Scientist: How does a small helical protein grip a surface where exposed leucines lie among acidic and polar side chains? That is the problem posed by this site on AsbD, a petrobactin biosynthesis protein from Bacillales.

The target sequence is: MTRQQLIKSIYDIMENSLELQTLSSFNEDARLNEDLYMDSIMVLQLILHIELDLGISIPDEVLVPRDFKTVGTLASFLEKQQKVV

The starting minibinder is: MSREEELEEVWEGFDEAEDEIKEIIKENGSNKEEAKFFLKIFPKKKRLLKLLADELGVDQLKELIEVFVEIFLKYIKQ

Here is the predicted structure of the unmutated complex.
Amino acid sequence: MTRQQLIKSIYDIMENSLELQTLSSFNEDARLNEDLYMDSIMVLQLILHIELDLGISIPDEVLVPRDFKTVGTLASFLEKQQKVV
Amino acid sequence: MSREEELEEVWEGFDEAEDEIKEIIKENGSNKEEAKFFLKIFPKKKRLLKLLADELGVDQLKELIEVFVEIFLKYIKQ
Repeated sequence: MTRQQLIKSIYDIMENSLELQTLSSFNEDARLNEDLYMDSIMVLQLILHIELDLGISIPDEVLVPRDFKTVGTLASFLEKQQKVV
Repeated sequence: MSREEELEEVWEGFDEAEDEIKEIIKENGSNKEEAKFFLKIFPKKKRLLKLLADELGVDQLKELIEVFVEIFLKYIKQ
């Protein structure tokens, strides 16, 4: 999937599966915690949905803050993970 | 009950949930590749929860297990 398709998938999960109410603030630069008000548990839920929707496995030991700071950094991380296939 | 004993109860609960998920996968006839992927991903969440045990309370860990199971079942049944 392209980076833009990944961003769309993230949006769709946030809207439909997490029912996030802050999506008016959604964009590539939106910070998951500070702008979308996602706590750590919600971020872990998002990651599981992504793994199951996209059929990719995200290593648990690779939970670096910069990878999950913004929508854009998460999308870039996911793009790298699927290319390892 | 000590924190160590509470955590052991959490891990036992996770193992029970994993066993139930395995049975549901077998009964629902998910294709073999999807079933292999699901059975690969769910156990890895136990290790993630253990990494988080230093930062989360026992009740939060139990909640996260319940949420993971709910999400997983949604995908198995499609």

Colleague: It has to cover the greasy parts while giving nearby polar groups partners or access to water. All the structures and outcomes here are computed, not measured. Initially, binder helix 2 lays F37 and F38 against target L52, with K45 and R47 pairing with target E51 and E61. Binder helix 3 brings V67, F68, I71, F72 and Y75 to the target helix running from Q45 to D53.

Scientist: What does K22->R + S30->V do to the binder?

Colleague: It is predicted to boost binding, making this the best design so far. Neither position, in helix 1 and a loop respectively, touches the target steadily before or after, and binder Y75 even loses a hydrogen bond to the backbone of target H49. The contacts don't explain the gain.

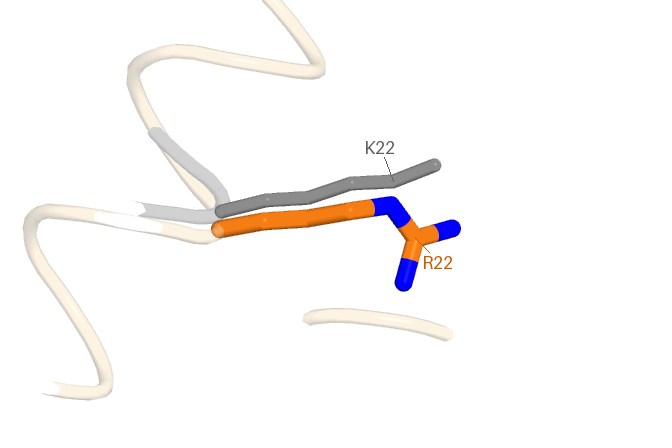
K22->R, with no target residue near enough to draw; close-ups show old side chains in gray, new ones in orange and target residues in blue. Each close-up shows one of several predicted models, with close polar atoms joined by dashes; the text goes by what most predictions agree on, which may be fewer bonds.

Scientist: Keeping those, what about F72->L + Y75->R in helix 3?

Colleague: Predicted affinity is far lower. Leucine at 72 retains target L52 but loses L48. Arginine at 75 bonds to the backbone of target L52, giving up the tyrosine's contacts with H49 and D53, and the binder shifts position. The rings may provide needed coverage, though the two effects can't be separated.

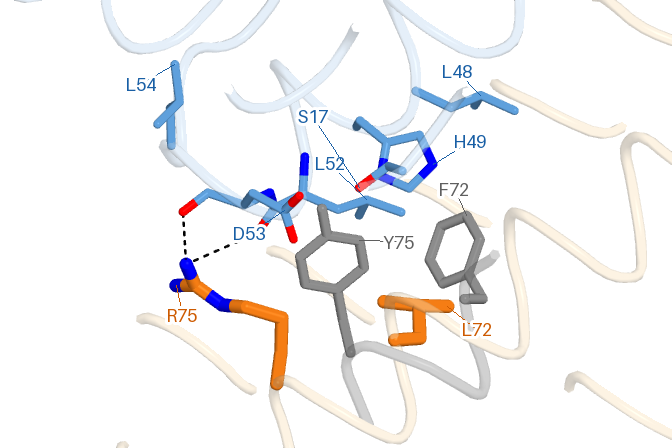
F72->L + Y75->R beside target L48, H49, L52 and D53.

Scientist: And the loop replacement L56->F?

Colleague: It is predicted to diminish binding sharply. Binder L56 has no lasting target contact, yet with phenylalanine no reliable complex emerges. The ring might disturb the binder's own fold, but the contacts offer no explanation.

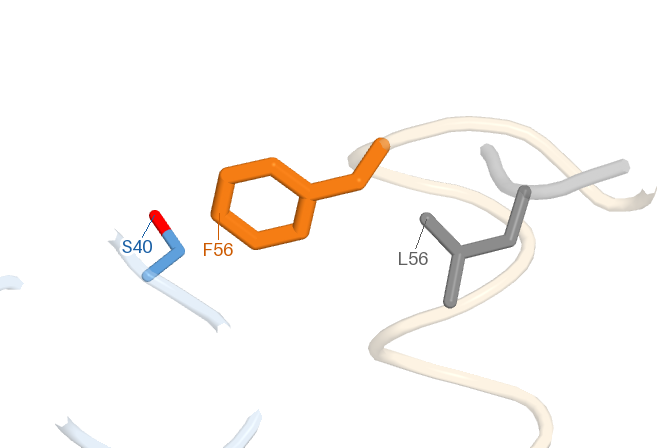
L56->F laid onto the earlier design's pose, near target S40.

Scientist: How does F37->W + F72->L fare?

Colleague: Modelled affinity falls a long way, and the binder's placement becomes uncertain. Binder F37 normally touches target E51, L52, G55 and I56, while F72 covers L48 and L52. Tryptophan could crowd one spot, or leucine underfill the other.

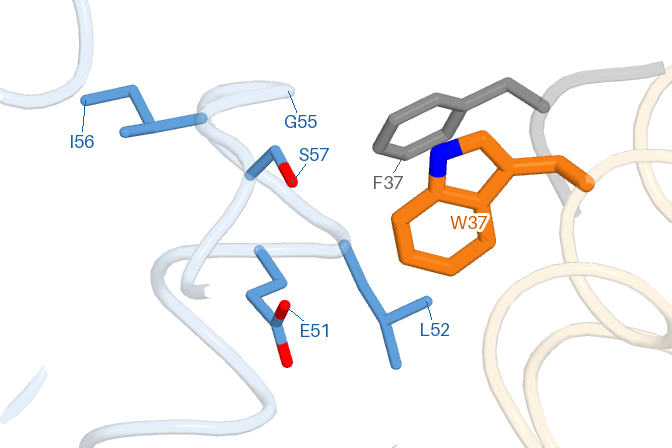
F37->W beside target E51, L52, G55 and I56.

Scientist: What happens with K45->A in helix 2?

Colleague: Predicted binding is much weaker, with no dependable docking. In the best design so far, this lysine forms salt bridges with target E51 and D60. Alanine has neither charge nor reach, which probably leaves those acids without a partner.

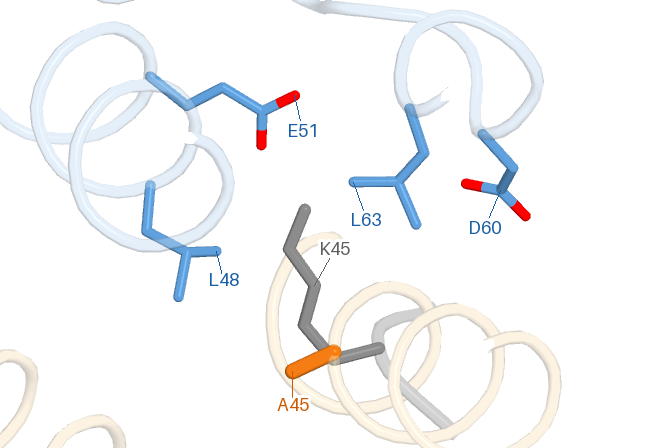
K45->A near target E51 and D60.

Scientist: What about F72->Y?

Colleague: That is predicted to diminish binding. Both rings rest against target L48 and L52, so the contacts don't reveal why. Plausibly, the added hydroxyl is costly to strip of water beside two leucines.

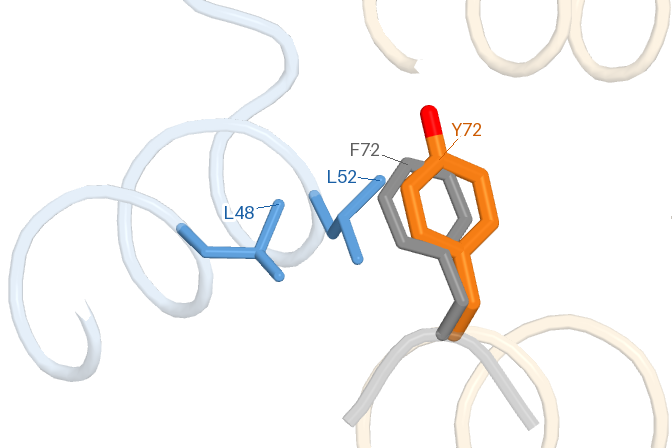
F72->Y against target L48 and L52.

Scientist: And K40->G + Y75->R?

Colleague: The predicted affinity drops steeply. Binder K40 only grazes target S57, and glycine loses even that while possibly loosening helix 2. Arginine at 75 again abandons target H49 and D53 for a bond to the L52 backbone. Binder F37 also slips off target L52 and I56, and binder I41 off S57. Either replacement could be responsible.

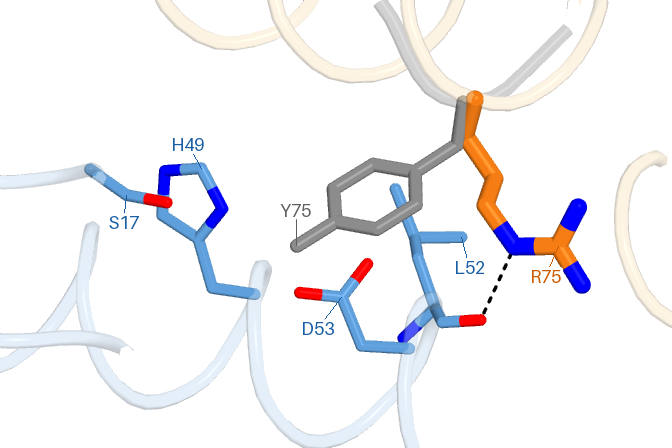
Y75->R near target H49, L52 and D53.

Scientist: Where does Q60->E + V67->I, in helix 3, leave things?

Colleague: Predicted affinity is higher, and both replacements join the best design so far. Glutamate at 60 drops a faint contact with target I41. Isoleucine at 67 meets target Q45 as valine does, and binder Y75 regains its bond to the H49 backbone. The extra carbon may improve the fit, but neither replacement can take the credit alone.

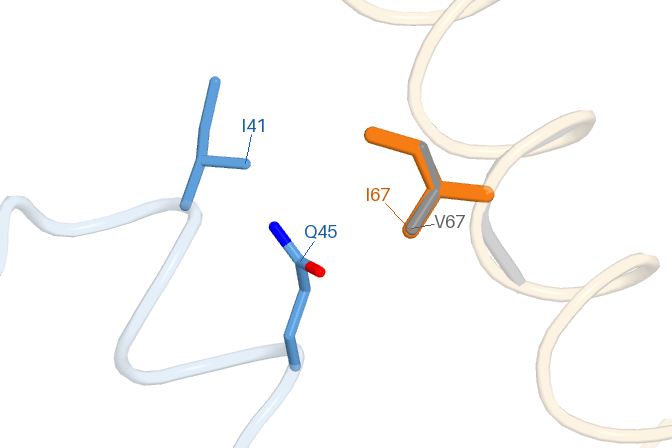
V67->I beside target I41 and Q45.

Scientist: From there, what does R47->I + L64->F do?

Colleague: It is predicted to diminish binding greatly. Binder R47 now has a salt bridge to target D60, which isoleucine merely brushes. Phenylalanine at 64 keeps the leucine's contact with target I41 and adds L44. The lost charge pair may outweigh that addition, or the ring itself may fit poorly.

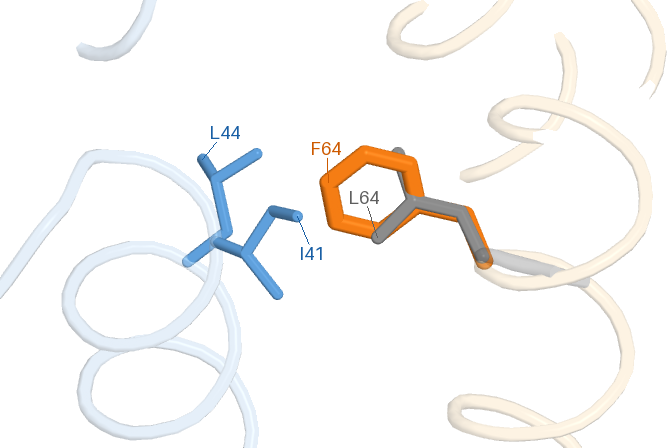
L64->F beside target I41 and L44.

Scientist: And K45->R?

Colleague: Computed affinity is far lower. Arginine preserves the salt bridge to target E51, but binder E55 loses its own to target R66. Together with the alanine result, this suggests that lysine's shape matters as well as its charge.

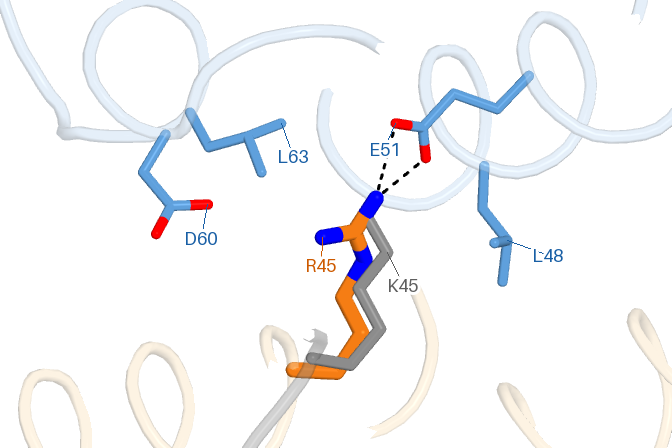
K45->R near target E51 and D60.

Scientist: What comes of F68->L + Y75->Q?

Colleague: A large fall in predicted binding, with no trustworthy arrangement of the complex. Binder F68 ordinarily covers target L48, while Y75 hydrogen-bonds to H49 and leans on L52 and D53. Removing both rings probably sacrifices broad contact surface, though their shares are unknown.

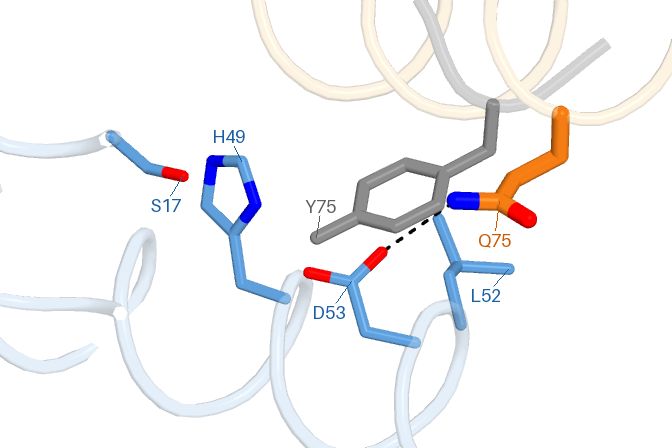
Y75->Q near target H49, L52 and D53.

Scientist: How about F37->W + I71->N?

Colleague: This design is predicted to bind much less well, and finds no convincing position. Binder I71 normally nestles among target Q45, L48 and H49, where asparagine would bring a polar amide against the leucine. Tryptophan might again crowd the area around target G55, but it never appears alone.

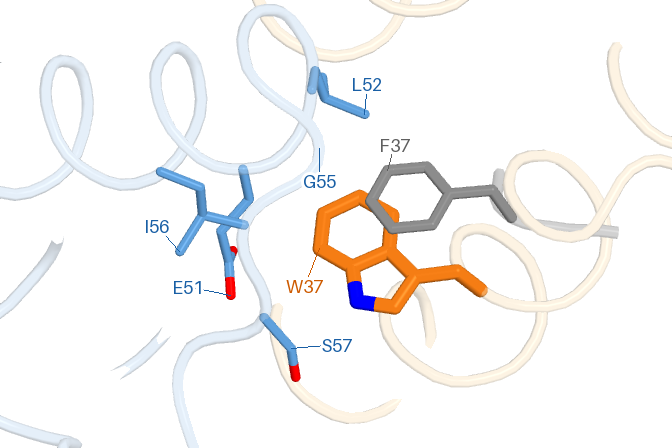
F37->W near target E51, L52, G55 and I56.

Scientist: What does F68->W give?

Colleague: Predicted affinity is lower. Tryptophan still touches target L48, and binder I41 gains target E51, but binder L64 loses target I41. The larger ring may push that part of helix 3 out of place.

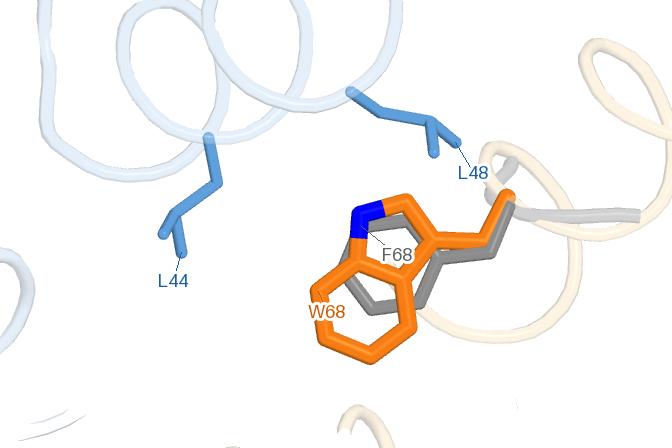
F68->W beside target L44 and L48.

Scientist: And L48->V + I71->A in the binder?

Colleague: They are predicted to diminish binding severely, leaving the docking unresolved. Binder L48 reaches target D60 and L63, and I71 sits against Q45, L48 and H49. Shortening both side chains likely leaves gaps under the two helices.

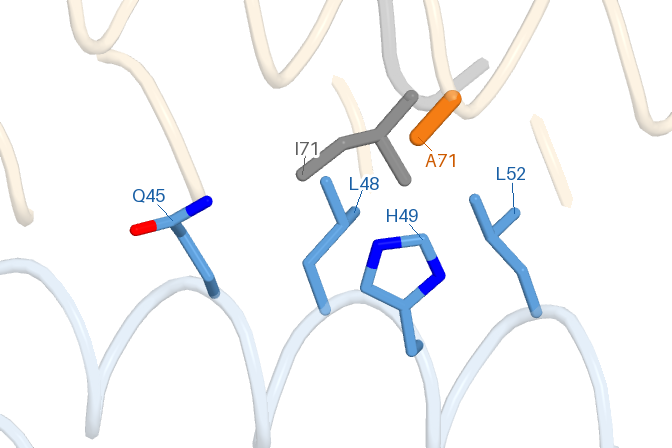
I71->A near target Q45, L48, H49 and L52.

Scientist: What about binder I41->L, in helix 2?

Colleague: It is predicted to boost binding and becomes the best design so far. Isoleucine contacts target S57, whereas leucine also reaches E51 and L52. Binder F37 gives up target E51, but binder L51 gains target D60 and binder L52 gains V64. Moving the branch farther from the backbone seems to seat helix 2 more fully.

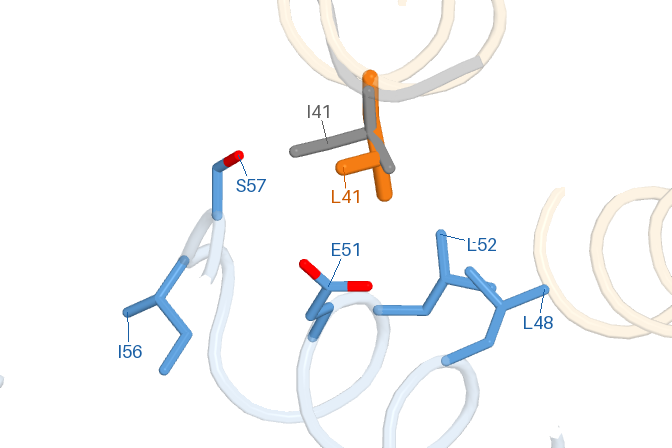
I41->L among target E51, L52 and S57.

Scientist: With that in place, what does binder L48->M do?

Colleague: Modelled binding weakens. The side chain switches from target L63 to L44. Binder R47 gains contact with target D60 and binder L52 with L44, but binder L51 loses D60, and both of those leucines leave target V64. Unbranched methionine may favor a less snug seating.

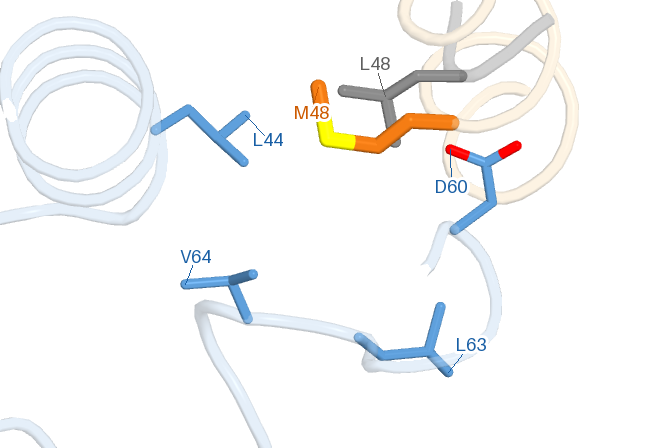
L48->M among target L44, D60, L63 and V64.

Scientist: And binder F37->R + L52->Q?

Colleague: Predicted affinity is much lower. Arginine trades the ring's contacts with target L52, G55 and I56 for a hydrogen bond to the L52 backbone. Glutamine at 52 moves from target V64 to L44. Binder L41 and K44 both lose target S57, and binder L48 loses L63. Two hydrophobic side chains turn polar together, so either could contribute.

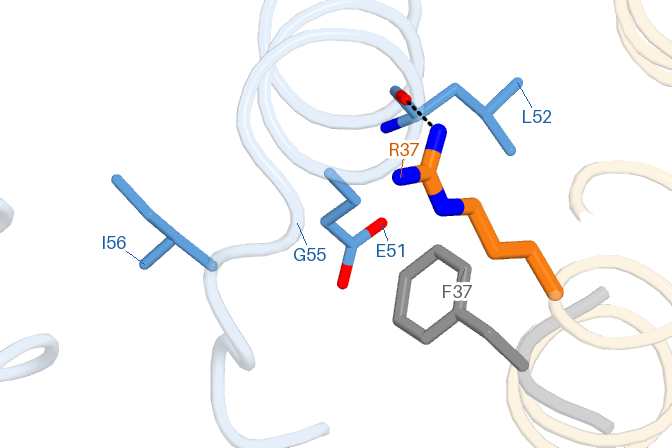
F37->R near target E51, L52, G55 and I56.

Scientist: What does F37->R do by itself?

Colleague: It too is predicted to diminish binding heavily, so this replacement suffices for a large loss. The same backbone bond forms, while binder F38 loses target L52, and L41 and K44 lose S57. The phenyl ring appears to hold its neighbors in place in a way arginine cannot.

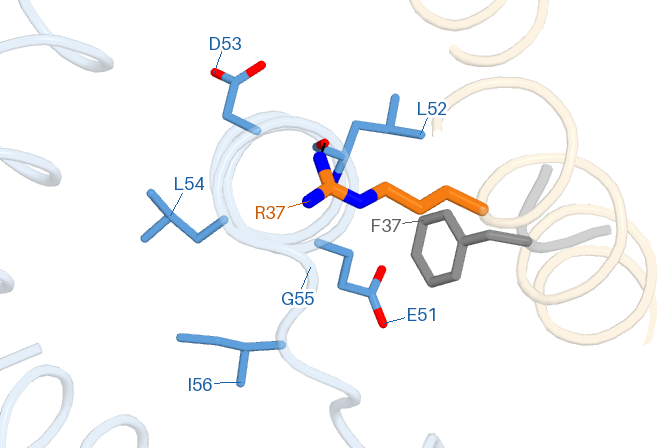
F37->R alone, beside target L52, G55 and I56.

Scientist: How does K44->F + L64->M turn out?

Colleague: Expected affinity is far lower, and no credible complex appears. Binder K44 donates a hydrogen bond to target S57, which phenylalanine's side chain cannot do. Methionine may also disturb the fit of binder L64 against target I41 and L44. The design doesn't distinguish these causes.

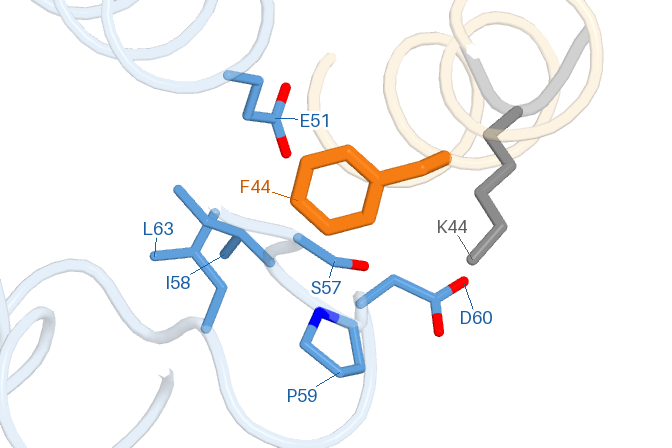
K44->F near target E51, S57 and D60.

Scientist: Which design is best overall?

Colleague: The one carrying K22->R + S30->V + I41->L + Q60->E + V67->I. Its predicted affinity is far higher than the starting design's, and its interface is modelled with confidence.

Its sequence is: MSREEELEEVWEGFDEAEDEIREIIKENGVNKEEAKFFLKLFPKKKRLLKLLADELGVDELKELIEIFVEIFLKYIKQ

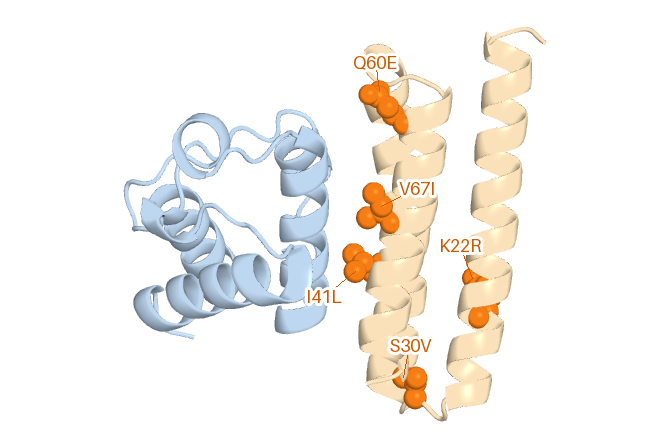
The final complex, with the target pale blue, the binder pale orange and side chains that differ from the start as orange spheres.

Scientist: So what does this target want from a binder?

Colleague: The predictions favor closely fitted hydrophobic cover over target L48 and L52, supplied by binder F37, F38, F68 and F72, with leucine at 41. Binder I67 and I71 meet target Q45, and Y75 combines a ring with hydrogen bonding to H49. Binder leucines 48, 51 and 52 cover target L63 and V64, while L64 meets target I41 and L44.

Around that core, they favor specific polar partners: binder K45 for target E51, R47 for D60, E55 for R66 and K44 for S57. Support is clearest at binder positions 37, 41, 45, 48, 68 and 72, where single replacements isolate an effect.

The models argue against arginine at binder 37, a hydroxyl at 72, a larger ring at 68, methionine at 48, alanine or arginine at 45, and phenylalanine at loop position 56. Every design that gives up Y75 also has much lower predicted affinity, though always alongside another replacement.